# Designing a nanobody against a sensory rhodopsin transducer

The target is the sensory rhodopsin transducer of *Aromatoleum aromaticum*.

Target sequence: MDPIGKRRWAIAEGYIPPSSPDASYELKSHEAACILNAGDRLAQIKITIFFTDREPAGPYLLTVPPRRTCHLRFDELDNPEPIPVNTPYSSVIESTVPVVVQHTRLDSRQAALALLTTIAYAD

Starting nanobody, numbered sequentially rather than by an antibody scheme: QVQLQESGGGLVQAGGSLRLSCAASGSISRFQYMGWYRQAPGKQREFVAISDDGDTYYAGSVKGRFTISRDNAKNTVYLQMNSLEPEDTAVYYCNVQYRSQMYWGQGTQVTVSA

Predicted complex (target, then binder):
Amino acid sequence: MDPIGKRRWAIAEGYIPPSSPDASYELKSHEAACILNAGDRLAQIKITIFFTDREPAGPYLLTVPPRRTCHLRFDELDNPEPIPVNTPYSSVIESTVPVVVQHTRLDSRQAALALLTTIAYAD
Amino acid sequence: QVQLQESGGGLVQAGGSLRLSCAASGSISRFQYMGWYRQAPGKQREFVAISDDGDTYYAGSVKGRFTISRDNAKNTVYLQMNSLEPEDTAVYYCNVQYRSQMYWGQGTQVTVSA
């Protein structure tokens, strides 16, 4: 039985808002990819970040074990380089096994908070 | 902040054994995953083994020869490498994950001579 998901994903939207001062980790502004590995094999993930006016950054590497999820914060990526705040970007996410990718952003610069989420594009 | 220090690499003859250690230090006392990758000259970094708090996973090329273990009290992960082959020659990198952040060590060289 094929596991749920796909091996190639893209998130065409990307933007890391600045954090509010003194925000707790959970309420700090962030941009995330939520990656579900519902299968029986380890997922090796490669992320490439695309910009409007420079060459892409990456690859960013991570592992999602079988029957696990990972909530990756783009604002916390730093190897090979950090993703700048206030900068539009897009991402391509590749996996060695099928996974499901969902995109989330929390913008906590105002007390009303702004949250968005979408499923990523799968090819 | 997380600092990772690998140790235990070296030169060994084929068929031999080595045990790698990776100690994590800093303000973080518990990791989601601890594991090992390796990179041979001219190749991409590749997965070797990963441990969470109850399960272990291995690359097919090392399964049965390598054993990963962790000591959570010391924030240390180990890789016991038996029946080493020249194809195991690489820089071995410790990897840990905490709050969806990935941290890497500087690497330790393992060289397996024929």
């Amino acid at each position: 039985m094929d596991p749920i998901g796909k091996r190639r994903w893209a998130i065409a939207e990307g933007y890391i808002p600045p954090s509010s001062p003194d925000a707790s980790y959970e309420l700090k502004s962030h941009e995330a990819a939520c990656i579900l590995n519902a299968g029986d094999r380890l997922a090796q993930i490669k992320i490439t970040i695309f910009f409007t006016d420079r060459e892409p950054a990456g690859p960013y590497l991570l592992t999602v074990p079988p029957r696990r999820t990972c909530h990756l914060r783009f604002d916390e990526l730093d190897n090979p380089e950090p993703i700048p705040v206030n900068t539009p970007y897009s991402s391509v996410i590749e996996s060695t096994v099928p996974v499901v990718v969902q995109h989330t952003r929390l913008d906590s610069r105002q007390a009303a908070l702004a949250l968005l989420t979408t499923i990523a594009y799968a090819d | 902040q997380v600092q990772l220090q690998e140790s235990g690499g070296g030169l060994v003859q084929a068929g031999g054994s080595l045990r790698l250690s990776c100690a994590a230090s800093g303000s973080i006392s518990r990791f989601q995953y601890m594991g090992w990758y390796r990179q041979a000259p001219g190749k991409q970094r590749e997965f070797v083994a990963i441990s969470d708090d109850g399960d272990t996973y291995y690359a097919g090329s090392v399964k049965g020869r390598f054993t990963i273990s962790r000591d959570n009290a010391k924030n240390t992960v180990y890789l016991q490498m038996n029946s080493l082959e020249p194809e195991d020659t690489a820089v071995y990198y410790c990897n840990v994950q905490y709050r969806s952040q990935m941290y890497w060590g500087q690497g330790t060289q393992v060289t397996v001579s024929a």

The structures and binding effects here are computed predictions, presumably sensible guesses, and none has been measured.

## 1. I50S

Binder I50, in CDR2, rests against target L42 and T63. What happens when it becomes serine?

Predicted binding is weaker, and the candidate cannot be placed reliably on the target. A small polar side chain probably covers less of this patch. The starting design remains the parent, the best so far and the basis for the next substitution.

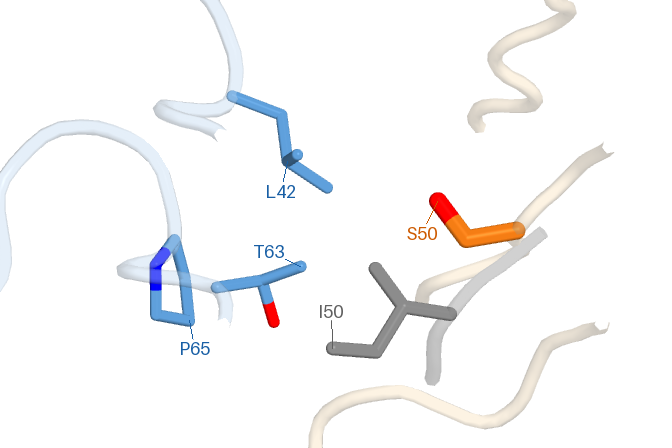
I50S, with the old side chain in gray, the new one in orange, and target L42, T63 and P65 in blue. In every panel, a dashed line is a polar contact in that particular model; the text follows the consensus of the predictions, so the two can differ.

## 2. Y57G

Binder Y57, also in CDR2, lies against target P65 and P66. How does glycine fare there?

Predicted affinity is far lower, and the binding arrangement becomes uncertain. Aromatic rings stack well on prolines, so the likely cost is lost packing, perhaps compounded by a looser backbone.

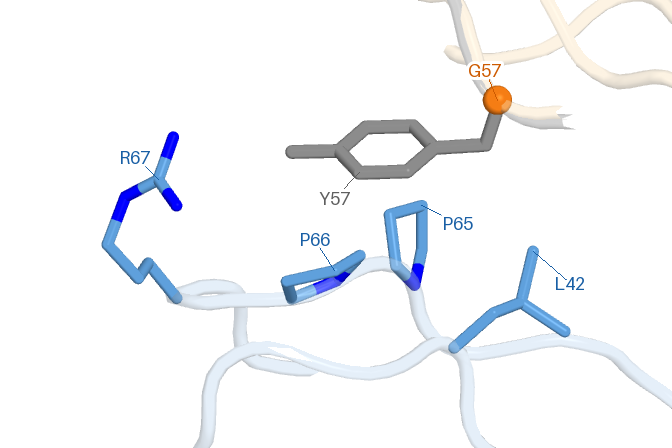
Y57G laid onto the parent's pose, near target L42, P65, P66 and R67.

## 3. G54R

Binder G54, in CDR2, has no consistent target contact. Does arginine make a difference?

Predicted binding is about the same, and the parent stays. Arginine finds no lasting partner either, suggesting that this position lies outside the interface.

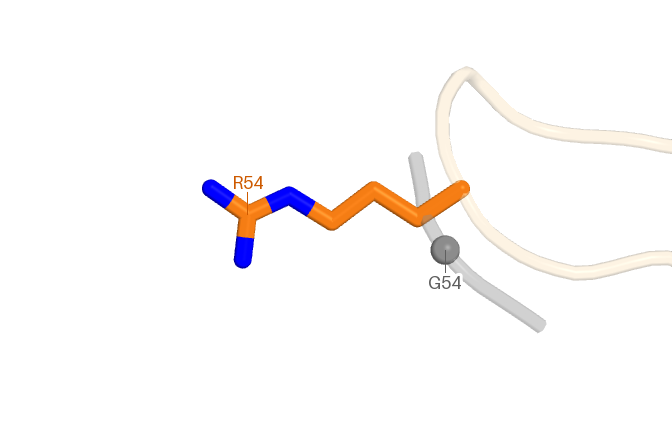
G54R, with no target residue near enough to draw.

## 4. Y57E

What if binder Y57, which covers target P65 and P66, becomes glutamate?

The candidate is predicted to bind worse and has no dependable placement. A flexible, charged side chain presumably offers the prolines little of the flat surface a ring provides.

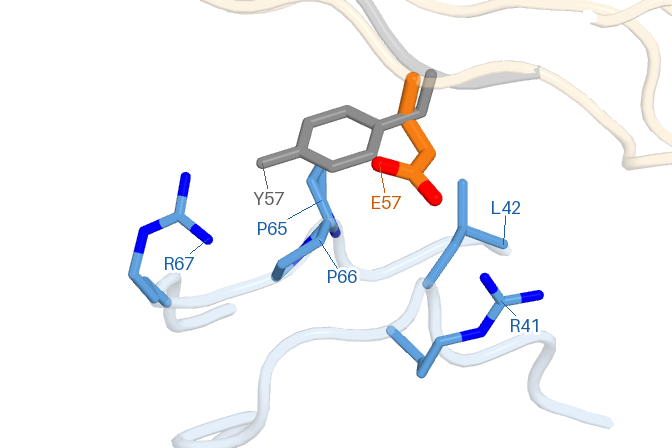
Y57E beside target R41, L42, P65, P66 and R67.

## 5. M102D

In CDR3, binder M102 nestles against target L61 and L62. What does aspartate do here?

Predicted affinity is lower. The new contacts are uncertain, but leucines cannot compensate a charge for losing its surrounding water, so this patch probably prefers the nonpolar methionine.

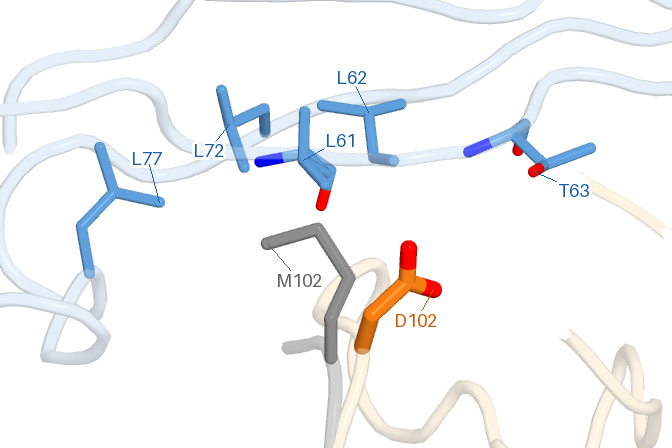
M102D laid onto the parent's pose, among target L61, L62, T63, L72 and L77.

## 6. I50R

Binder I50 touches target L42 and T63. How does the longer arginine compare?

This is a poorer predicted binder, without a trustworthy pose. Since serine also falls short, the site seems to favor a moderately sized hydrophobic side chain.

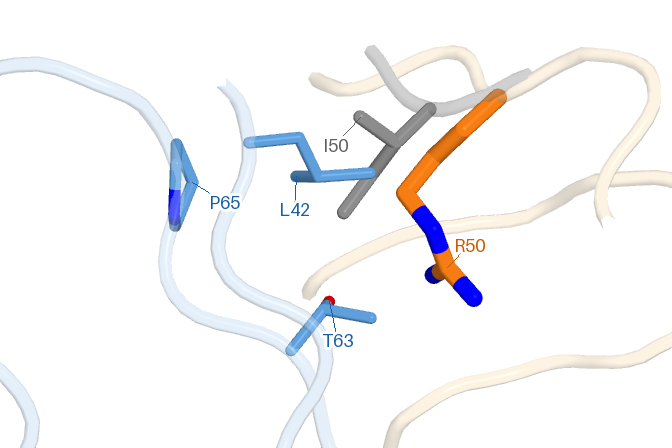
I50R near target L42, T63 and P65.

## 7. Y57L+Q101A

Binder Y57 meets target P65 and P66, while binder Q101, in CDR3, leans on target E76. What follows when they become leucine and alanine?

The candidate is predicted to bind more weakly, and its placement is unresolved. Leucine may match the prolines less well, or alanine may give up a useful contact; the paired substitutions cannot be separated.

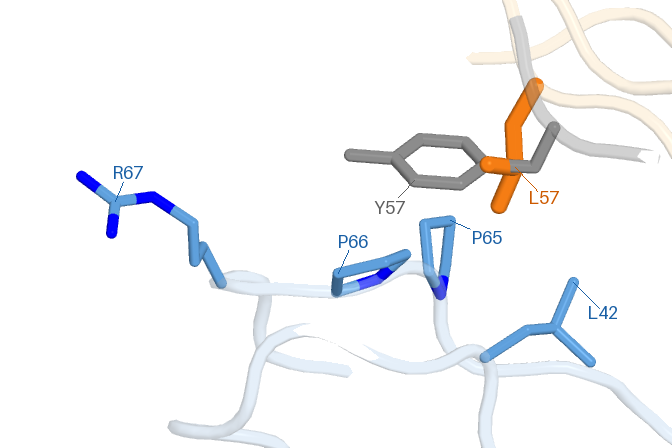
Y57L beside target L42, P65, P66 and R67.

## 8. Y57R

Arginine has a flat, positively charged tip. Can it take over from binder Y57 against target P65 and P66?

Predicted binding is weaker, with no clear pose emerging. The charged tip is probably a poor substitute for an aromatic face.

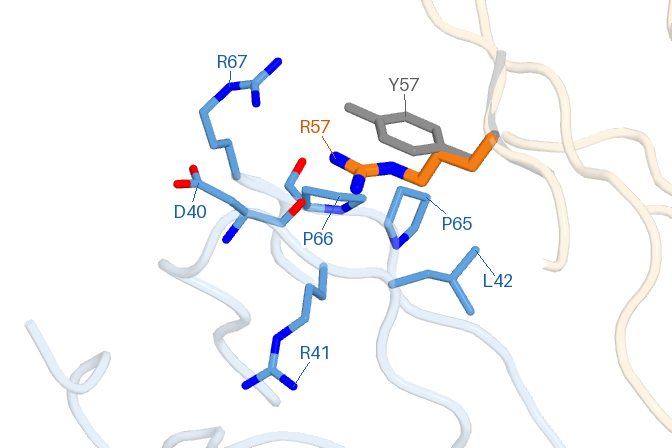
Y57R laid onto the parent's pose, with target residues including L42, P65, P66 and R67.

## 9. D55G

Binder D55, in CDR2, forms a salt bridge with target R68. What is the effect of glycine?

Predicted affinity is lower, and the contacts can no longer be assigned reliably. Losing the charge pair may matter, but so may the flexibility that glycine brings to the loop.

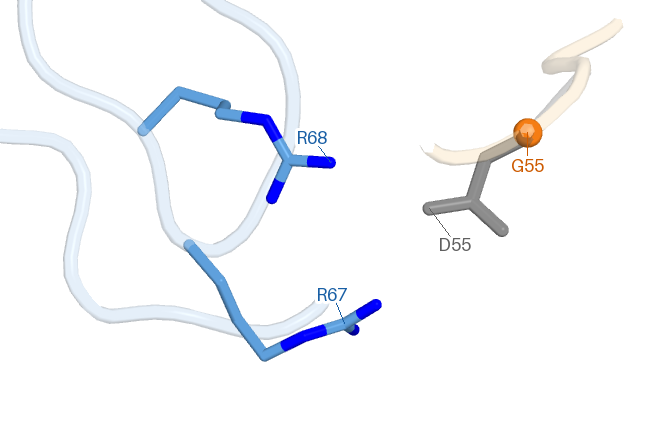
D55G laid onto the parent's pose, near target R67 and R68.

## 10. S100N

Binder S100, in CDR3, sits against target L72. What changes with asparagine?

This candidate is predicted to bind far more tightly and becomes the parent. Binder N100 touches target L62, C70 and L72 and hydrogen-bonds to the backbone of target H71. The longer amide probably fills the space better while reaching a polar partner.

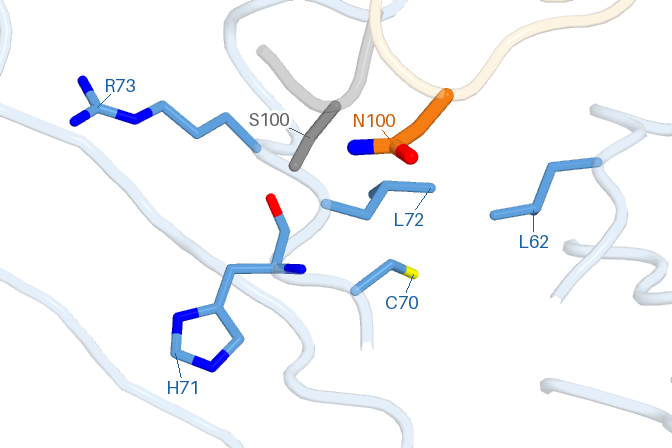
S100N among target L62, C70, H71, L72 and R73.

## 11. N100P+Y103Q

Binder N100 holds the contacts just described, and binder Y103, in CDR3, hydrogen-bonds to target D78 and rests on N79. How do proline and glutamine fare in their places?

The candidate is predicted to bind worse and is set aside. Binder P100 touches only target H71, and binder Q103 has no stable partner. The pose also shifts: binder Y37 trades target Q44 for L61, binder F47 gains target Q44 and T63, and binder I50 leaves target L42. Either substitution could be responsible, since both give up hydrogen bonding and proline also constrains the backbone.

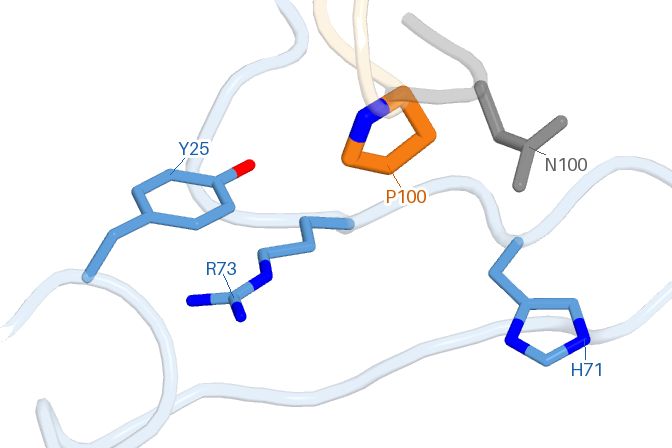
N100P, with the parent laid onto the new pose, near target Y25, H71 and R73.

## 12. G54K+Q101N

Binder G54 still has no regular partner. Binder Q101 now hydrogen-bonds to the backbone of target E76, D78 and N79 and to the D78 side chain, and touches target L77. What comes of lysine at 54 and asparagine at 101?

Predicted affinity is higher, and both substitutions pass into the new parent. Binder K54 makes no consistent contact, while N101 keeps target L77 and the backbone bonds to E76 and D78. Elsewhere, binder Q97 gains a hydrogen bond to target T63, binder N100 leaves target C70, and binder M102 loses a backbone bond with target L61. The shorter amide may let CDR3 settle differently, but neither substitution is tested alone.

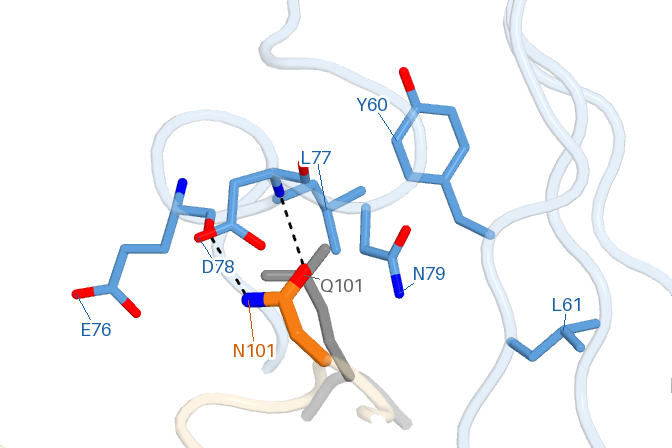
Q101N among target Y60, L61, E76, L77, D78 and N79.

## 13. Y57R

Binder Y57 still covers target P65 and P66. How does arginine behave in this parent?

Predicted binding is again weaker, so tyrosine stays. Binder R57 keeps target P66 but loses P65 and lies close to the positive target R68. Reduced packing and charge repulsion probably both contribute.

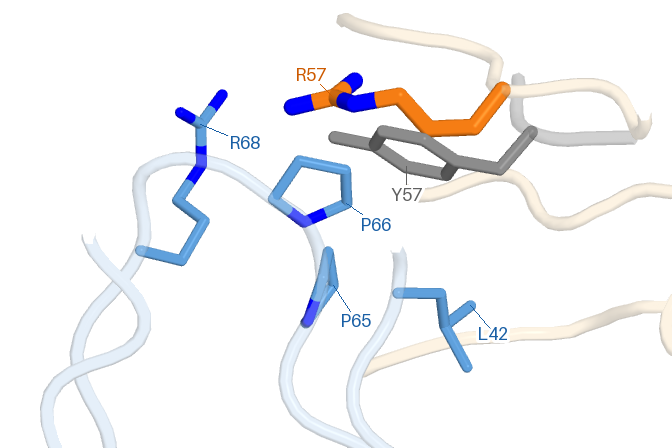
Y57R beside target L42, P65, P66 and R68.

## 14. D55E

Binder D55 pairs with target R68. Does the extra length of glutamate matter?

Predicted affinity is essentially unchanged, and the parent is kept. Binder E55 only grazes target R68, which suggests that a close salt bridge is dispensable.

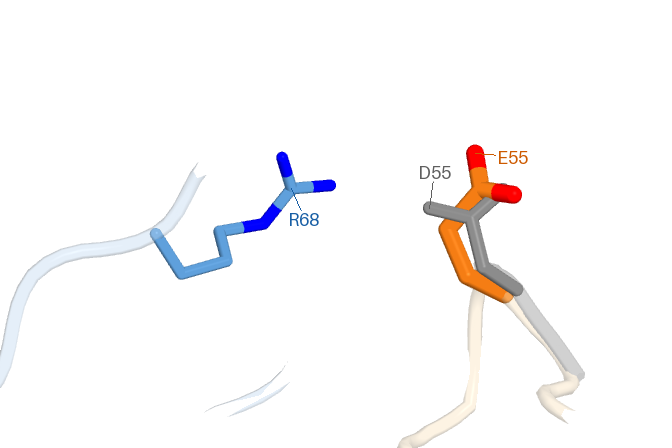
D55E near target R68.

## 15. Y33H

In CDR1, binder Y33 lies against target P65. What happens with the smaller ring of histidine?

The result is a poorer predicted binder, and it is not carried forward. Binder H33 touches target T63 as well as P65, while hydrogen bonding to T63 passes from binder Q97 to binder Y37. These contacts do not clearly explain the loss, though tyrosine's broader ring may suit the proline better.

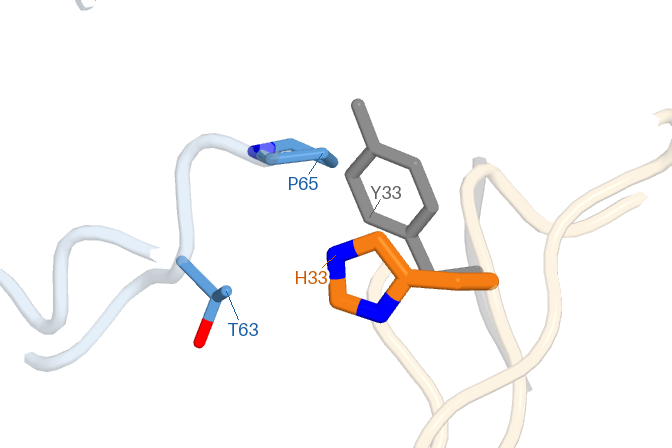
Y33H beside target T63 and P65.

## 16. Y57W

Binder Y57 rests on target P65 and P66. How does tryptophan compare?

Predicted binding is stronger, and this candidate becomes the parent. Binder W57 touches the same prolines, so the gain plausibly comes from a larger aromatic face covering them more fully. That fits the losses with glycine, glutamate and arginine.

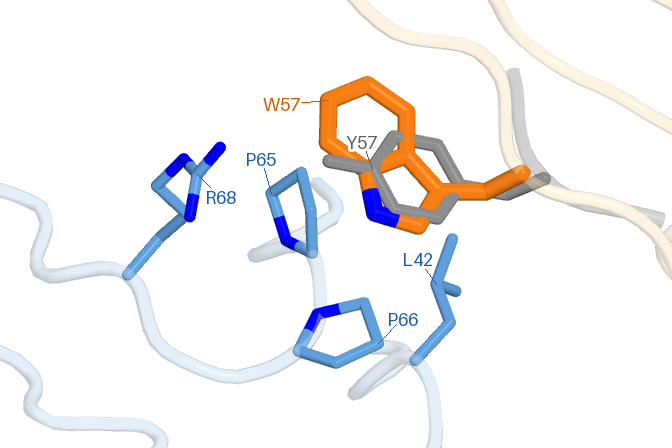
Y57W beside target L42, P65, P66 and R68.

## 17. D53S+D55N

In CDR2, binder D53 has no lasting target contact, while D55 bridges to target R68. What if serine and asparagine remove both charges?

The candidate is predicted to bind about equally well, and the parent stays. Binder S53 finds no partner, and N55 only brushes target R68. The earlier loss with D55G may therefore owe more to glycine's flexibility than to the missing charge.

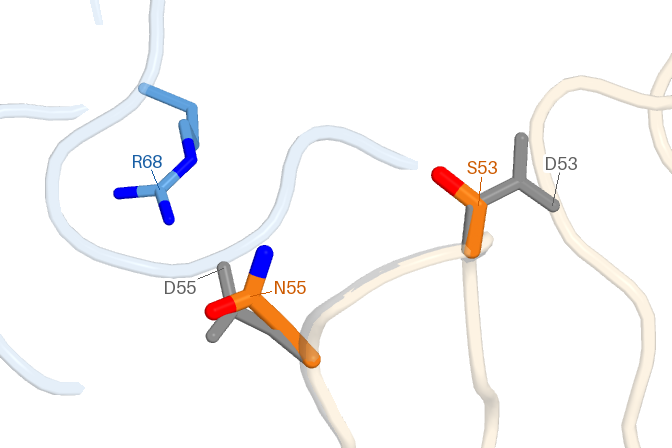
D53S+D55N, shown with target R68.

## 18. S29L+D53S

Neither binder S29, in CDR1, nor binder D53 consistently touches the target. What do leucine and serine change?

Predicted affinity stays about level, and neither substitution is kept. Both new residues also lack regular contacts, which probably explains the indifference.

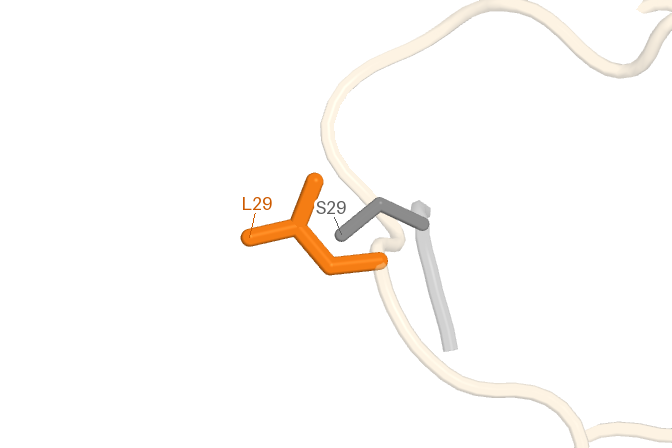
S29L, with no target residue near enough to draw.

## What this target wants from a binder

The best design is candidate 16, which carries G54K+Y57W+S100N+Q101N and is predicted to bind far better than the starting nanobody, with a confidently modelled interface.

Final sequence: QVQLQESGGGLVQAGGSLRLSCAASGSISRFQYMGWYRQAPGKQREFVAISDDKDTWYAGSVKGRFTISRDNAKNTVYLQMNSLEPEDTAVYYCNVQYRNNMYWGQGTQVTVSA

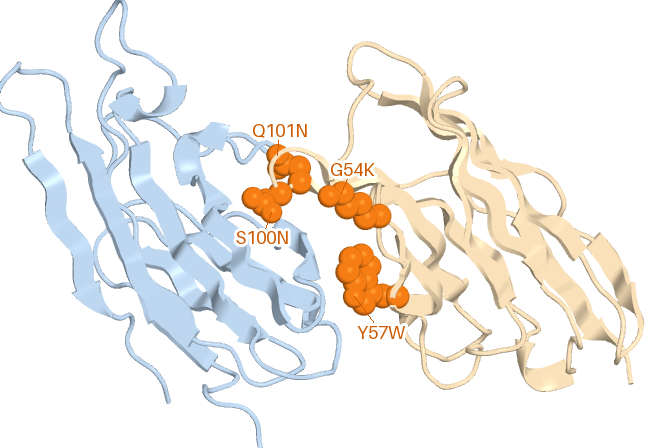
The whole final complex, with the target in pale blue, the binder in pale orange and side chains that differ from the start as orange spheres.

The predictions favor broad aromatic rings against the target's prolines: tryptophan at binder position 57 over P65 and P66, and tyrosine at binder position 33 beside P65. They also favor nonpolar side chains against its leucines, with binder I50 and framework F47 on target L42, and binder M102 on target L61 and L62.

In CDR3, they favor close packing combined with hydrogen bonds, often to the target's backbone. Asparagine at binder position 100 gives the largest predicted gain and ends up against target L62 and L72, although its bond to target H71 is absent from the final model. There, binder N101 bonds to the backbone of target E76, D78 and N79, binder Q97 to target T63, and binder Y103 to target D78, though their individual contributions are not isolated.

Binder positions 29, 53 and 54 appear tolerant, and 55 accepts glutamate or, alongside D53S, asparagine. The predictions argue against glycine at binder positions 55 or 57, charge at 57, serine or arginine at 50, histidine at 33, aspartate at 102, and the combination N100P+Y103Q.